# Reading a nanobody interface on RuvC, one substitution at a time

One phenylalanine near the end of the target's chain gives this site its character: an aromatic ring that the nanobody meets with both greasy side chains and hydrogen bonds. The target is the crossover junction endodeoxyribonuclease RuvC from a candidate division Zixibacteria bacterium, an enzyme family that cuts Holliday junctions. Everything below, structures and outcomes alike, is computed; nothing has been measured in an assay.

Target sequence: MSPKTRILGIDPGISVTGYGLIDYQAQQAKLVECGVIKSKTNHSSAERYQQMYAGIKEVIKNHKPECLAVEDSFLGKNFKSAKILGGAKAVILLAGAESKLKTCEYSPREIKMAVVGRGEASKEQVNYMVSSILKLKSAPHPEDASDALAVALCCAFRSNLSRGR

Starting nanobody sequence: QVQLQESGGGLVQPGGSLRLSCAASGSISSIFYRGWYRQAPGKQREQVATILSNGSTYYADSVKGRFTISRDNAKNTVYLQMNSLKPEDTAVYYCNALAVLSDGGFQFSWGQGTQVTVSS

Here is the predicted structure of the unmutated complex.
Amino acid sequence: MSPKTRILGIDPGISVTGYGLIDYQAQQAKLVECGVIKSKTNHSSAERYQQMYAGIKEVIKNHKPECLAVEDSFLGKNFKSAKILGGAKAVILLAGAESKLKTCEYSPREIKMAVVGRGEASKEQVNYMVSSILKLKSAPHPEDASDALAVALCCAFRSNLSRGR
Amino acid sequence: QVQLQESGGGLVQPGGSLRLSCAASGSISSIFYRGWYRQAPGKQREQVATILSNGSTYYADSVKGRFTISRDNAKNTVYLQMNSLKPEDTAVYYCNALAVLSDGGFQFSWGQGTQVTVSS
């Protein structure tokens, strides 16, 4: 019996953070759950980070993943946006570390390469492949949840969790 | 189950050429994409070249113009023609594939790897 690994993928955002859980066994992925964590837009950044942290910790508590994978923030954005996303990523990594999870970061290009086979794939191509790989009847909603599942799939395919001999 | 087997690695002098092969076997309905990654000692595995089911190809910047990926669908085999090899190309080369199995499932697989060493 091949070992089963539960992977939590995260698509960071201060207002809306996507999460996706998969089980990876015998080189095949199965959906466990996906969704979003929302913060209140009329709250301070600190309060919104706390809401994000609390939501991530609840997902970890409920599903007990072995690995946490997060999309690495990149500098395609203005300075304010990059700073905010960097903070969101830090909160997510902290939650994973406190829960003693193996944590991995993947660039948007790496995720697209793993899921679609090309680094310049559109979000639509990524979402189509997520649904196909996980045998979903319809694309996960909202799109942030589908993006988080793509991060989890990238982790499953790229991290040698299956002991790629 | 999909199995991938690489061959064609070896020792070559700088400026030389090698052709790697990767044969896929198993109950395969189709292959969505396949390609080559490499891993040098102490480094993470990195993308080298990929070919999609429609024939589109993609290359890492470090190998563009020197490496060519191709396939023979009748043999379920993908190739990597490596020309103008440099010491920096020294690595274990792994093929991979995202395949659709005969039962409709998707399976992502790695090969066992083949060593390429470029030194004088």

That phenylalanine is the target's F157. In the starting model, the binder's L98 and F108, both in CDR3, pack against it, and framework W110 hydrogen-bonds to its backbone. CDR3 also reaches the target's Q27, S132 and I133. CDR1 covers the target's A114, V116 and M129, while CDR2 lies over its G117 and R118.

Each variant below is compared with the current lead, the best design so far. When two substitutions arrive together, their effects cannot be separated unless another variant isolates one.

## Y33->W + L98->V

In CDR1, Y33 hydrogen-bonds through its side chain to the backbone of the target's A114 and packs on A114, V116 and G117. In CDR3, L98 packs on the target's I133 and F157. The substitutions bring a larger ring at 33 and a shorter side chain at 98.

This is a far poorer predicted binder, so the starting design remains the lead. The model no longer places the nanobody reliably, leaving no new contacts to interpret. A plausible inference is that valine fills less of the space beside F157, though W33 may be equally to blame.

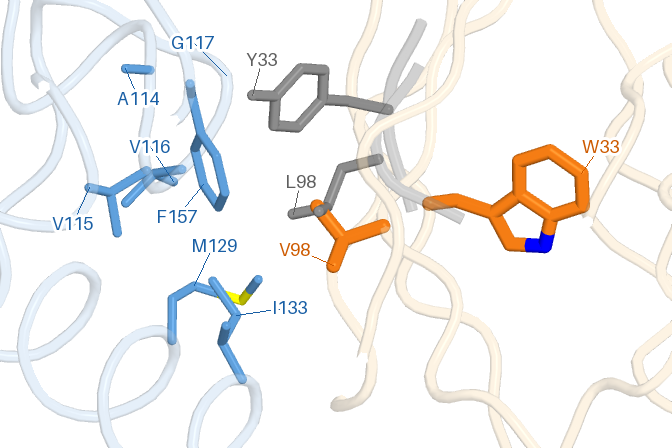
Close-up of Y33->W and L98->V near the target's A114, V116, I133 and F157, with old side chains gray, new ones orange and target residues blue. Each close-up shows one of several predicted models, with close polar atoms joined by dashes; the description keeps to bonds found in a majority of the models.

## L98->F + G104->A

L98 again starts against the target's I133 and F157. G104, also in CDR3, makes only slight contact with the target's K135. One substitution adds an aromatic ring, the other a single methyl group.

By the score, the variant is greatly inferior, and the lead is unchanged. F98 still meets F157 but not I133, and A104 now rests on the target's Q28. The whole nanobody has also shifted, so the contacts are hard to compare one by one. Phenylalanine's extra bulk may be poorly accommodated at 98.

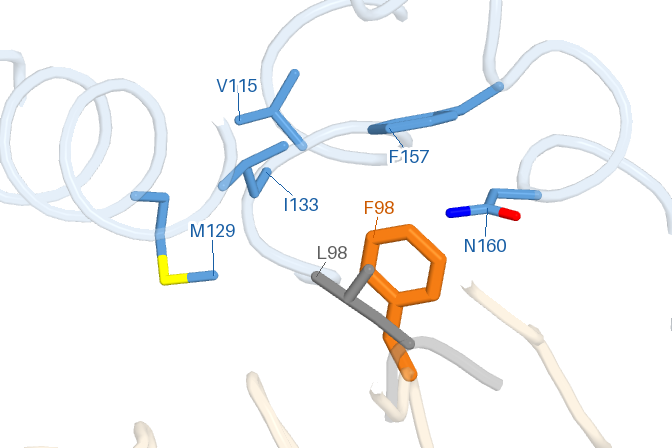
Close-up of L98->F near the target's M129, I133 and F157.

## R34->M + Q107->L

R34, in CDR1, has no lasting contact with the target. Q107, in CDR3, hydrogen-bonds to the target's Q27 and packs on it. Both substitutions replace a polar side chain with a nonpolar one.

The variant is a better predicted binder and becomes the current lead. L107 gives up the hydrogen bond but packs on both Q27 and Q28 of the target. Elsewhere, the backbone of the binder's V2 now hydrogen-bonds to Q27, and F106 also reaches the target's M129. M34 still touches nothing steadily, and the contacts do not show which substitution matters.

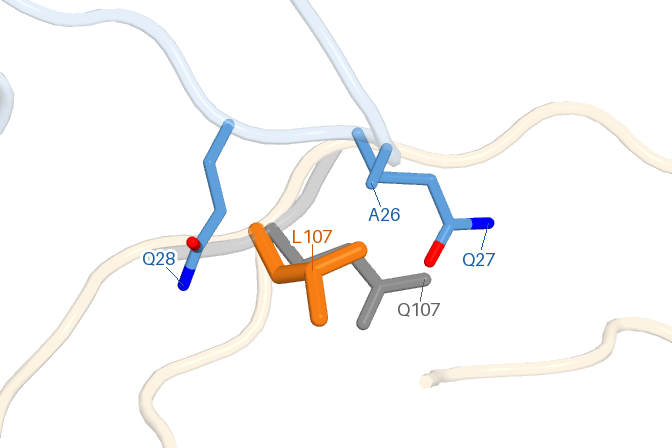
Close-up of Q107->L beside the target's A26, Q27 and Q28.

## F106->Y + L107->I

These neighbors sit in CDR3. F106 packs on the target's M129, S132 and I133; L107 lies on its Q27 and Q28. Tyrosine adds a hydroxyl to the ring, and isoleucine changes where the side chain branches.

Computed binding goes down, and the lead stays in place. Both new residues keep the contacts of the old ones. The losses are elsewhere: V2's backbone hydrogen bond to Q27, and the packing of the binder's R45 and W110 on the target's L161. Tyrosine's polar hydroxyl may be less welcome near M129 and I133, but I107 could also contribute.

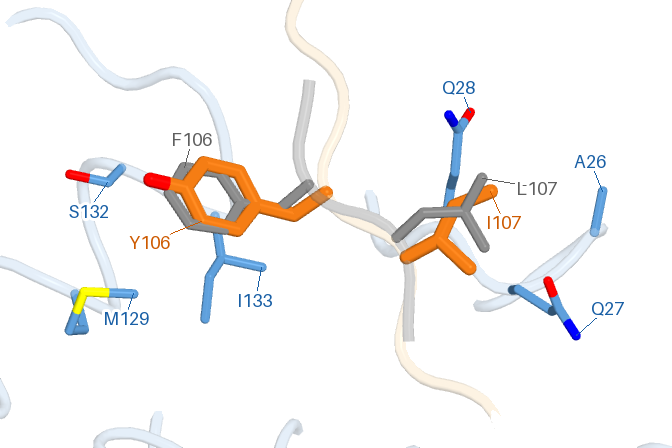
Close-up of F106->Y and L107->I near the target's Q27, Q28, M129, S132 and I133.

## T50->R + Y58->W

Both positions are in CDR2. T50 packs on the target's M113 and G117, while Y58 hydrogen-bonds to its R118 and packs on it. The variant adds a positive charge at 50 and a larger ring at 58.

It is expected to be a much weaker binder, and the lead holds. No dependable placement emerges from the model. This part of the target already carries R109 and R118, so charge repulsion from R50 is a reasonable suspicion; the share due to W58 is unknown.

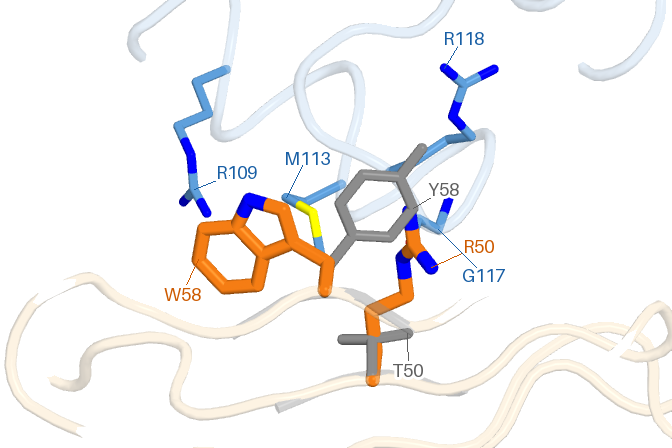
Close-up of T50->R and Y58->W near the target's R109, M113, G117 and R118, with the variant laid onto the earlier design's pose.

## L98->F + F106->W

In the current lead, L98 packs on the target's F157, and F106 covers M129, S132 and I133. Both CDR3 substitutions enlarge the side chain.

The change is computed to be strongly unfavorable, so neither substitution is kept. The nanobody's position becomes uncertain. Too much bulk is the simplest inference, and it agrees with the earlier F98 variant, although that one also had a partner.

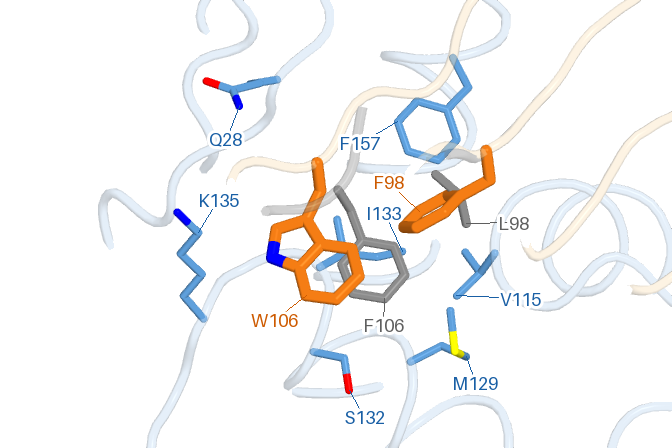
Close-up of L98->F and F106->W near the target's M129, S132, I133 and F157, with the variant laid onto the earlier design's pose.

## L98->V + F108->V

Here both CDR3 residues that pack on the target's F157 become valine. F108 also pairs with the target's Q27 through a hydrogen bond between the two backbones.

The result is a drastically poorer predicted binder, and the lead survives. Its modelled pose cannot be trusted. Two smaller side chains probably cover F157 less well, but the pair does not reveal which loss weighs more.

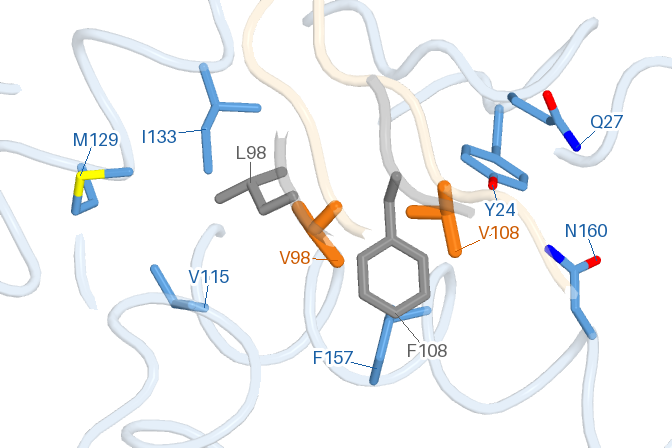
Close-up of L98->V and F108->V near the target's Q27, I133 and F157.

## G105->T + L107->Q

G105, in CDR3, has only a passing contact with the target's K135, and L107 packs on its Q27 and Q28. Threonine gives position 105 a side chain; glutamine restores the starting residue at 107.

Computed binding drops sharply, and the lead is kept. There is no reliable arrangement from which to read contacts. The starting design already accommodated Q107, so polarity there is not an adequate explanation. The cause remains open.

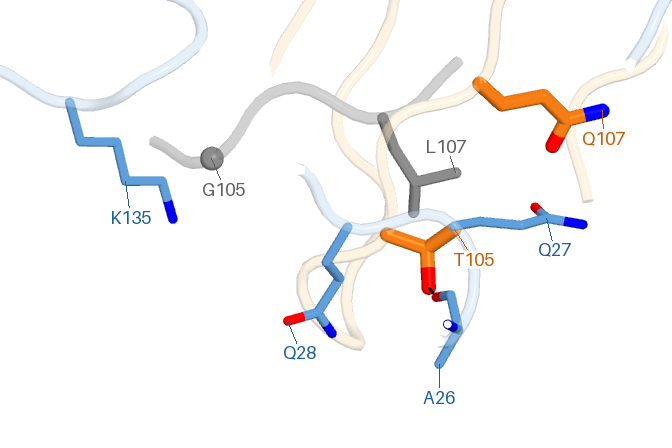
Close-up of G105->T and L107->Q near the target's Q27, Q28 and K135.

## F32->I + F108->V

F32, in CDR1, packs on the target's V116 and M129. F108, in CDR3, packs on F157 and shares the backbone hydrogen bond with Q27. Each substitution removes an aromatic ring.

By the score this variant is far inferior, leaving the lead as it was. The predicted complex is again unsettled. Losing ring contact on two sides of the interface may explain it, but I32 is never separated from V108.

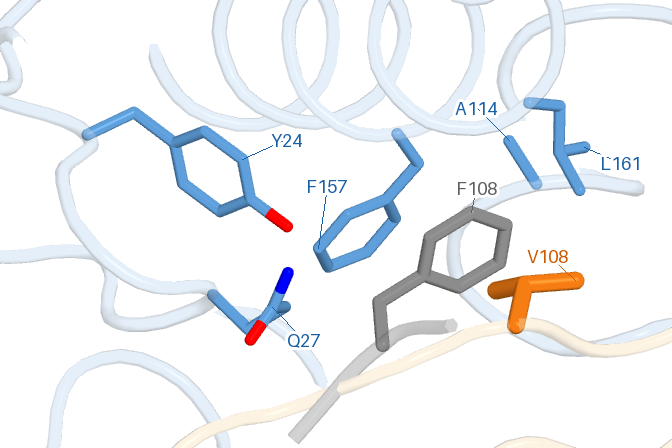
Close-up of F108->V near the target's Q27, A114 and F157.

## Y58->D + L107->Q

In CDR2, Y58 hydrogen-bonds to the target's R118 and packs on it. In CDR3, L107 packs on Q27 and Q28. The variant introduces a negative charge at 58 and glutamine at 107.

It is expected to be a stronger binder and is now the current lead. D58 forms a salt bridge with the target's R109, packs on M113 and hydrogen-bonds through its side chain to the backbone of G119. Q107 regains its hydrogen bond to Q27, while V2 and S109 of the binder lose theirs to the same residue. The attraction between D58 and R109 is a likely contributor, though Q107 changed too.

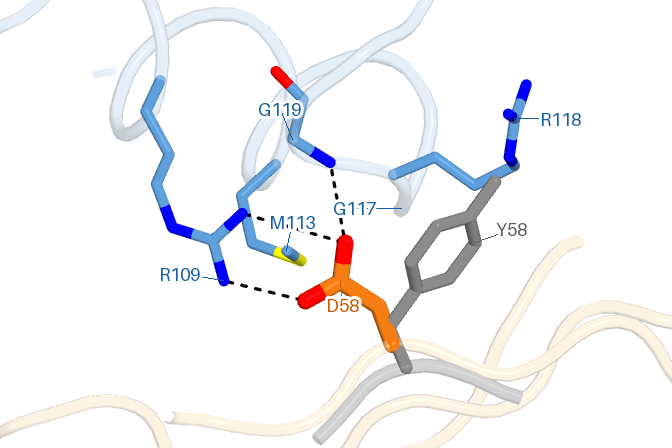
Close-up of Y58->D near the target's R109, M113, R118 and G119.

## N96->Q + F108->P

N96, in CDR3, has no steady contact with the target. F108 packs on F157 and pairs with Q27 backbone to backbone. The substitutions lengthen the side chain at 96 and put proline at 108.

Predicted binding is very much poorer, so the lead remains. The model offers no credible pose. Proline restricts the backbone, a likely problem where the backbone itself bonds to the target, but Q96 has not been tested apart from it.

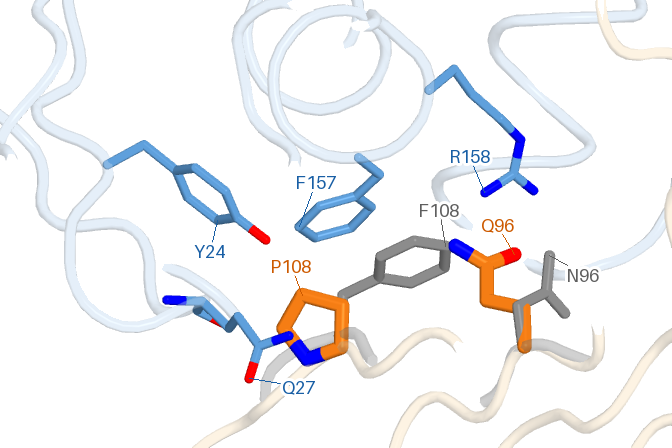
Close-up of N96->Q and F108->P near the target's Q27, F157 and R158, with the variant laid onto the earlier design's pose.

## L52->M + F106->R

L52, in CDR2, packs on the target's G117 and R118. F106, in CDR3, now packs on S132 and I133. Methionine is a flexible nonpolar replacement; arginine brings a positive charge.

The pair is computed to be highly unfavorable and is not carried forward. M52 keeps R118 but loses G117. R106 hydrogen-bonds to both the side chain and the backbone of S132, and packs on I133 and K135. More hydrogen bonds do not guarantee a better score; placing arginine beside the positively charged K135 may be costly.

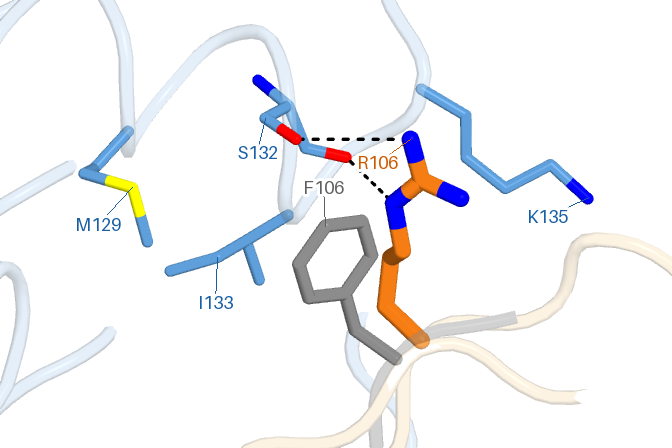
Close-up of F106->R near the target's M129, S132, I133 and K135.

## G105->T + F108->H

G105 makes slight contact with the target's Q28 and K135. F108 packs on F157 and shares its backbone hydrogen bond with Q27. Threonine returns at 105, this time beside histidine at 108.

The variant is superior by the score and takes over as the current lead. T105 packs on Q28 and hydrogen-bonds to K135, while H108 preserves both contacts of F108. Elsewhere, the binder's R45 backbone bonds to R158, S109 bonds to Q27, and Q107 also packs on Q28. Threonine's side chain offers contacts that glycine cannot, a possible but unisolated reason for the gain.

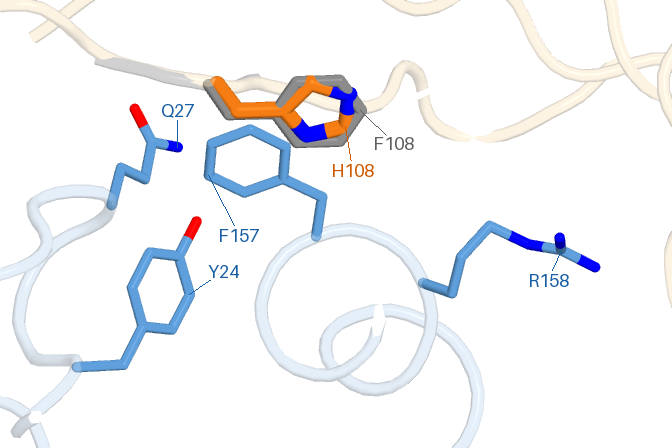
Close-up of F108->H near the target's Q27, F157 and R158.

## L98->D + H108->F

L98 still packs on the target's F157. H108 packs there too and bonds to Q27 through its backbone. This variant puts a negative charge at 98 and returns phenylalanine to 108.

It is a far weaker predicted binder, and the lead does not change. Confidence in the placement is lost. Aspartate is poorly suited to replace a greasy contact on F157. F108 served in earlier leads, which makes D98 the stronger suspect, though not a proven one.

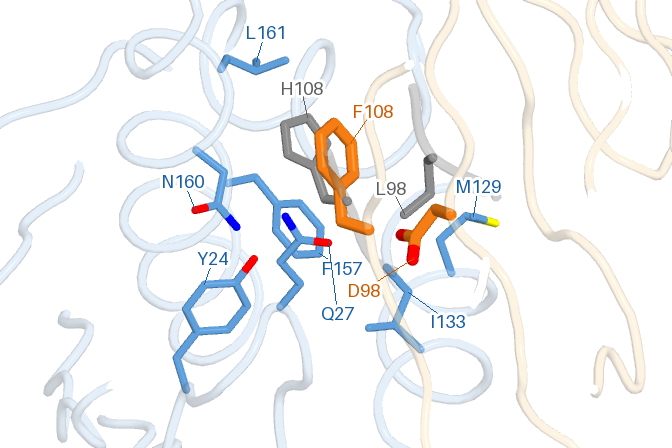
Close-up of L98->D and H108->F near the target's Q27, I133 and F157.

## Y59->K + T105->S

Y59, in CDR2, only grazes the target's R109. T105 packs on Q28 and hydrogen-bonds to K135. Lysine adds a positive charge; serine keeps the hydroxyl but loses a methyl group.

Predicted binding is essentially unchanged, and the lead is retained. K59 still only grazes R109, while S105 has just slight contact with Q28 and K135. The hydrogen bond to K135 therefore seems dispensable, unless K59 compensates for its loss.

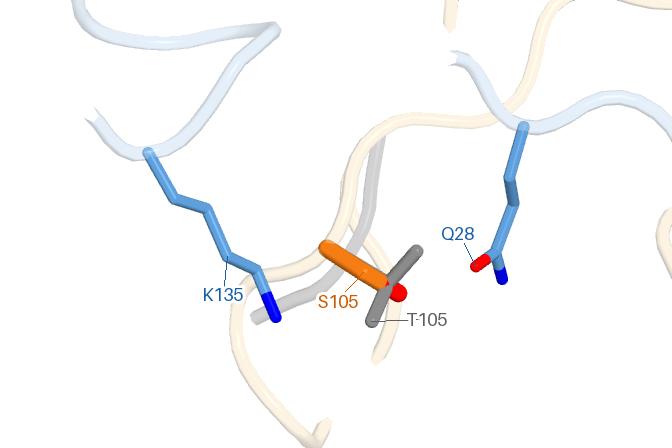
Close-up of T105->S near the target's Q28 and K135.

## F32->Y + T105->S

F32 packs on the target's V116 and M129, and T105 makes the same contacts as before. Tyrosine adds a hydroxyl while keeping the ring; serine is again the smaller alcohol.

The score is level with the lead's, so the lead stays. Y32 keeps both contacts, and S105 now hydrogen-bonds to Q28. Retaining the aromatic ring probably helps position 32 tolerate the change.

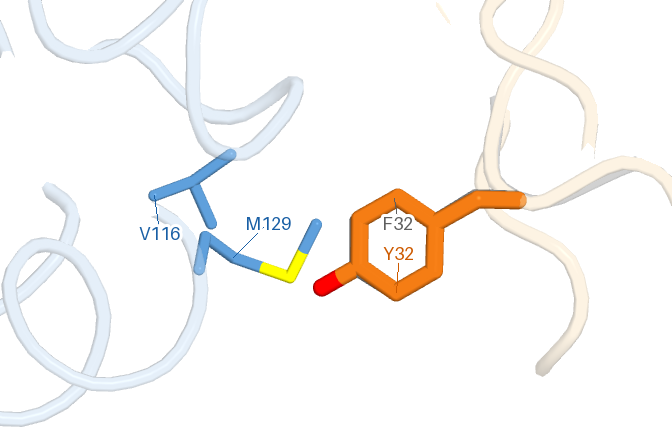
Close-up of F32->Y near the target's V116 and M129.

## F106->W + H108->I

F106 packs on the target's S132 and I133. H108 packs on F157 and holds the backbone bond to Q27. The variant enlarges one ring and removes the other.

Computed binding falls steeply, and the lead stands. No trustworthy pose remains. W106 now accompanies a large loss with two different partners, consistent with limited room there, but I108 may also do harm.

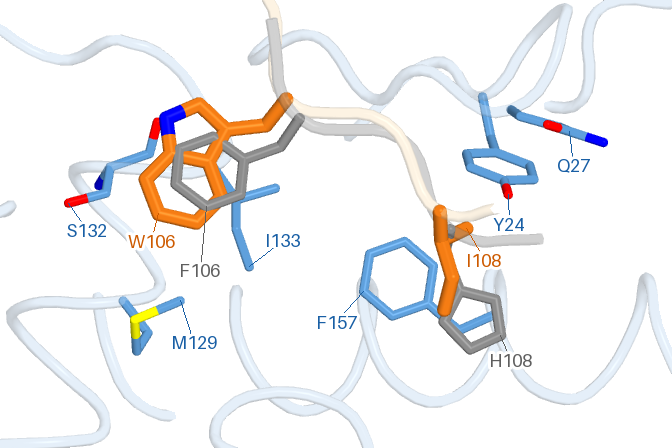
Close-up of F106->W and H108->I near the target's Q27, S132, I133 and F157.

## The design that remains

The best design overall is the G105->T + F108->H variant. It differs from the start by R34->M, Y58->D, G105->T and F108->H, with Q107 back in its original form, and is a far better predicted binder than the starting nanobody.

Final nanobody sequence: QVQLQESGGGLVQPGGSLRLSCAASGSISSIFYMGWYRQAPGKQREQVATILSNGSTDYADSVKGRFTISRDNAKNTVYLQMNSLKPEDTAVYYCNALAVLSDGTFQHSWGQGTQVTVSS

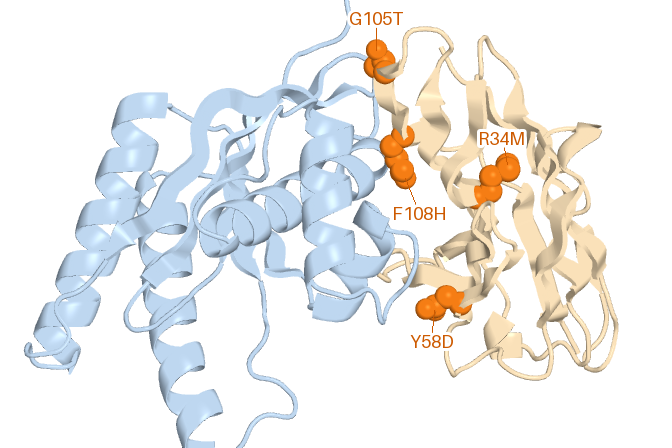
The whole final complex, with the target pale blue, the binder pale orange and the side chains that differ from the start shown as orange spheres.

## What this target wants from a binder

The predictions favor a medium-sized, greasy residue at binder position 98, against the target's F157. Leucine stays through every lead; valine, phenylalanine and aspartate all accompany large losses, always with a partner. Position 106 favors phenylalanine over S132 and I133. Tyrosine, tryptophan and arginine all appear in poorer variants, again never alone.

At 108, an aromatic ring that packs on F157 while the backbone bonds to Q27 looks best. Phenylalanine and histidine both appear in leads, whereas valine, isoleucine and proline do not. In CDR1, an aromatic residue at 32 suits V116 and M129, and Y33 is worth keeping for its bond to A114.

In CDR2, a negative charge at 58 is favored near R109. Added positive charge deserves caution close to the target's arginines and K135, although K59 appears harmless. Positions 105 and 107 are more forgiving: threonine or serine can serve at 105, and glutamine or leucine at 107, but their success depends on the surrounding sequence. These remain computed preferences, and the paired substitutions are the first thing to separate in further work.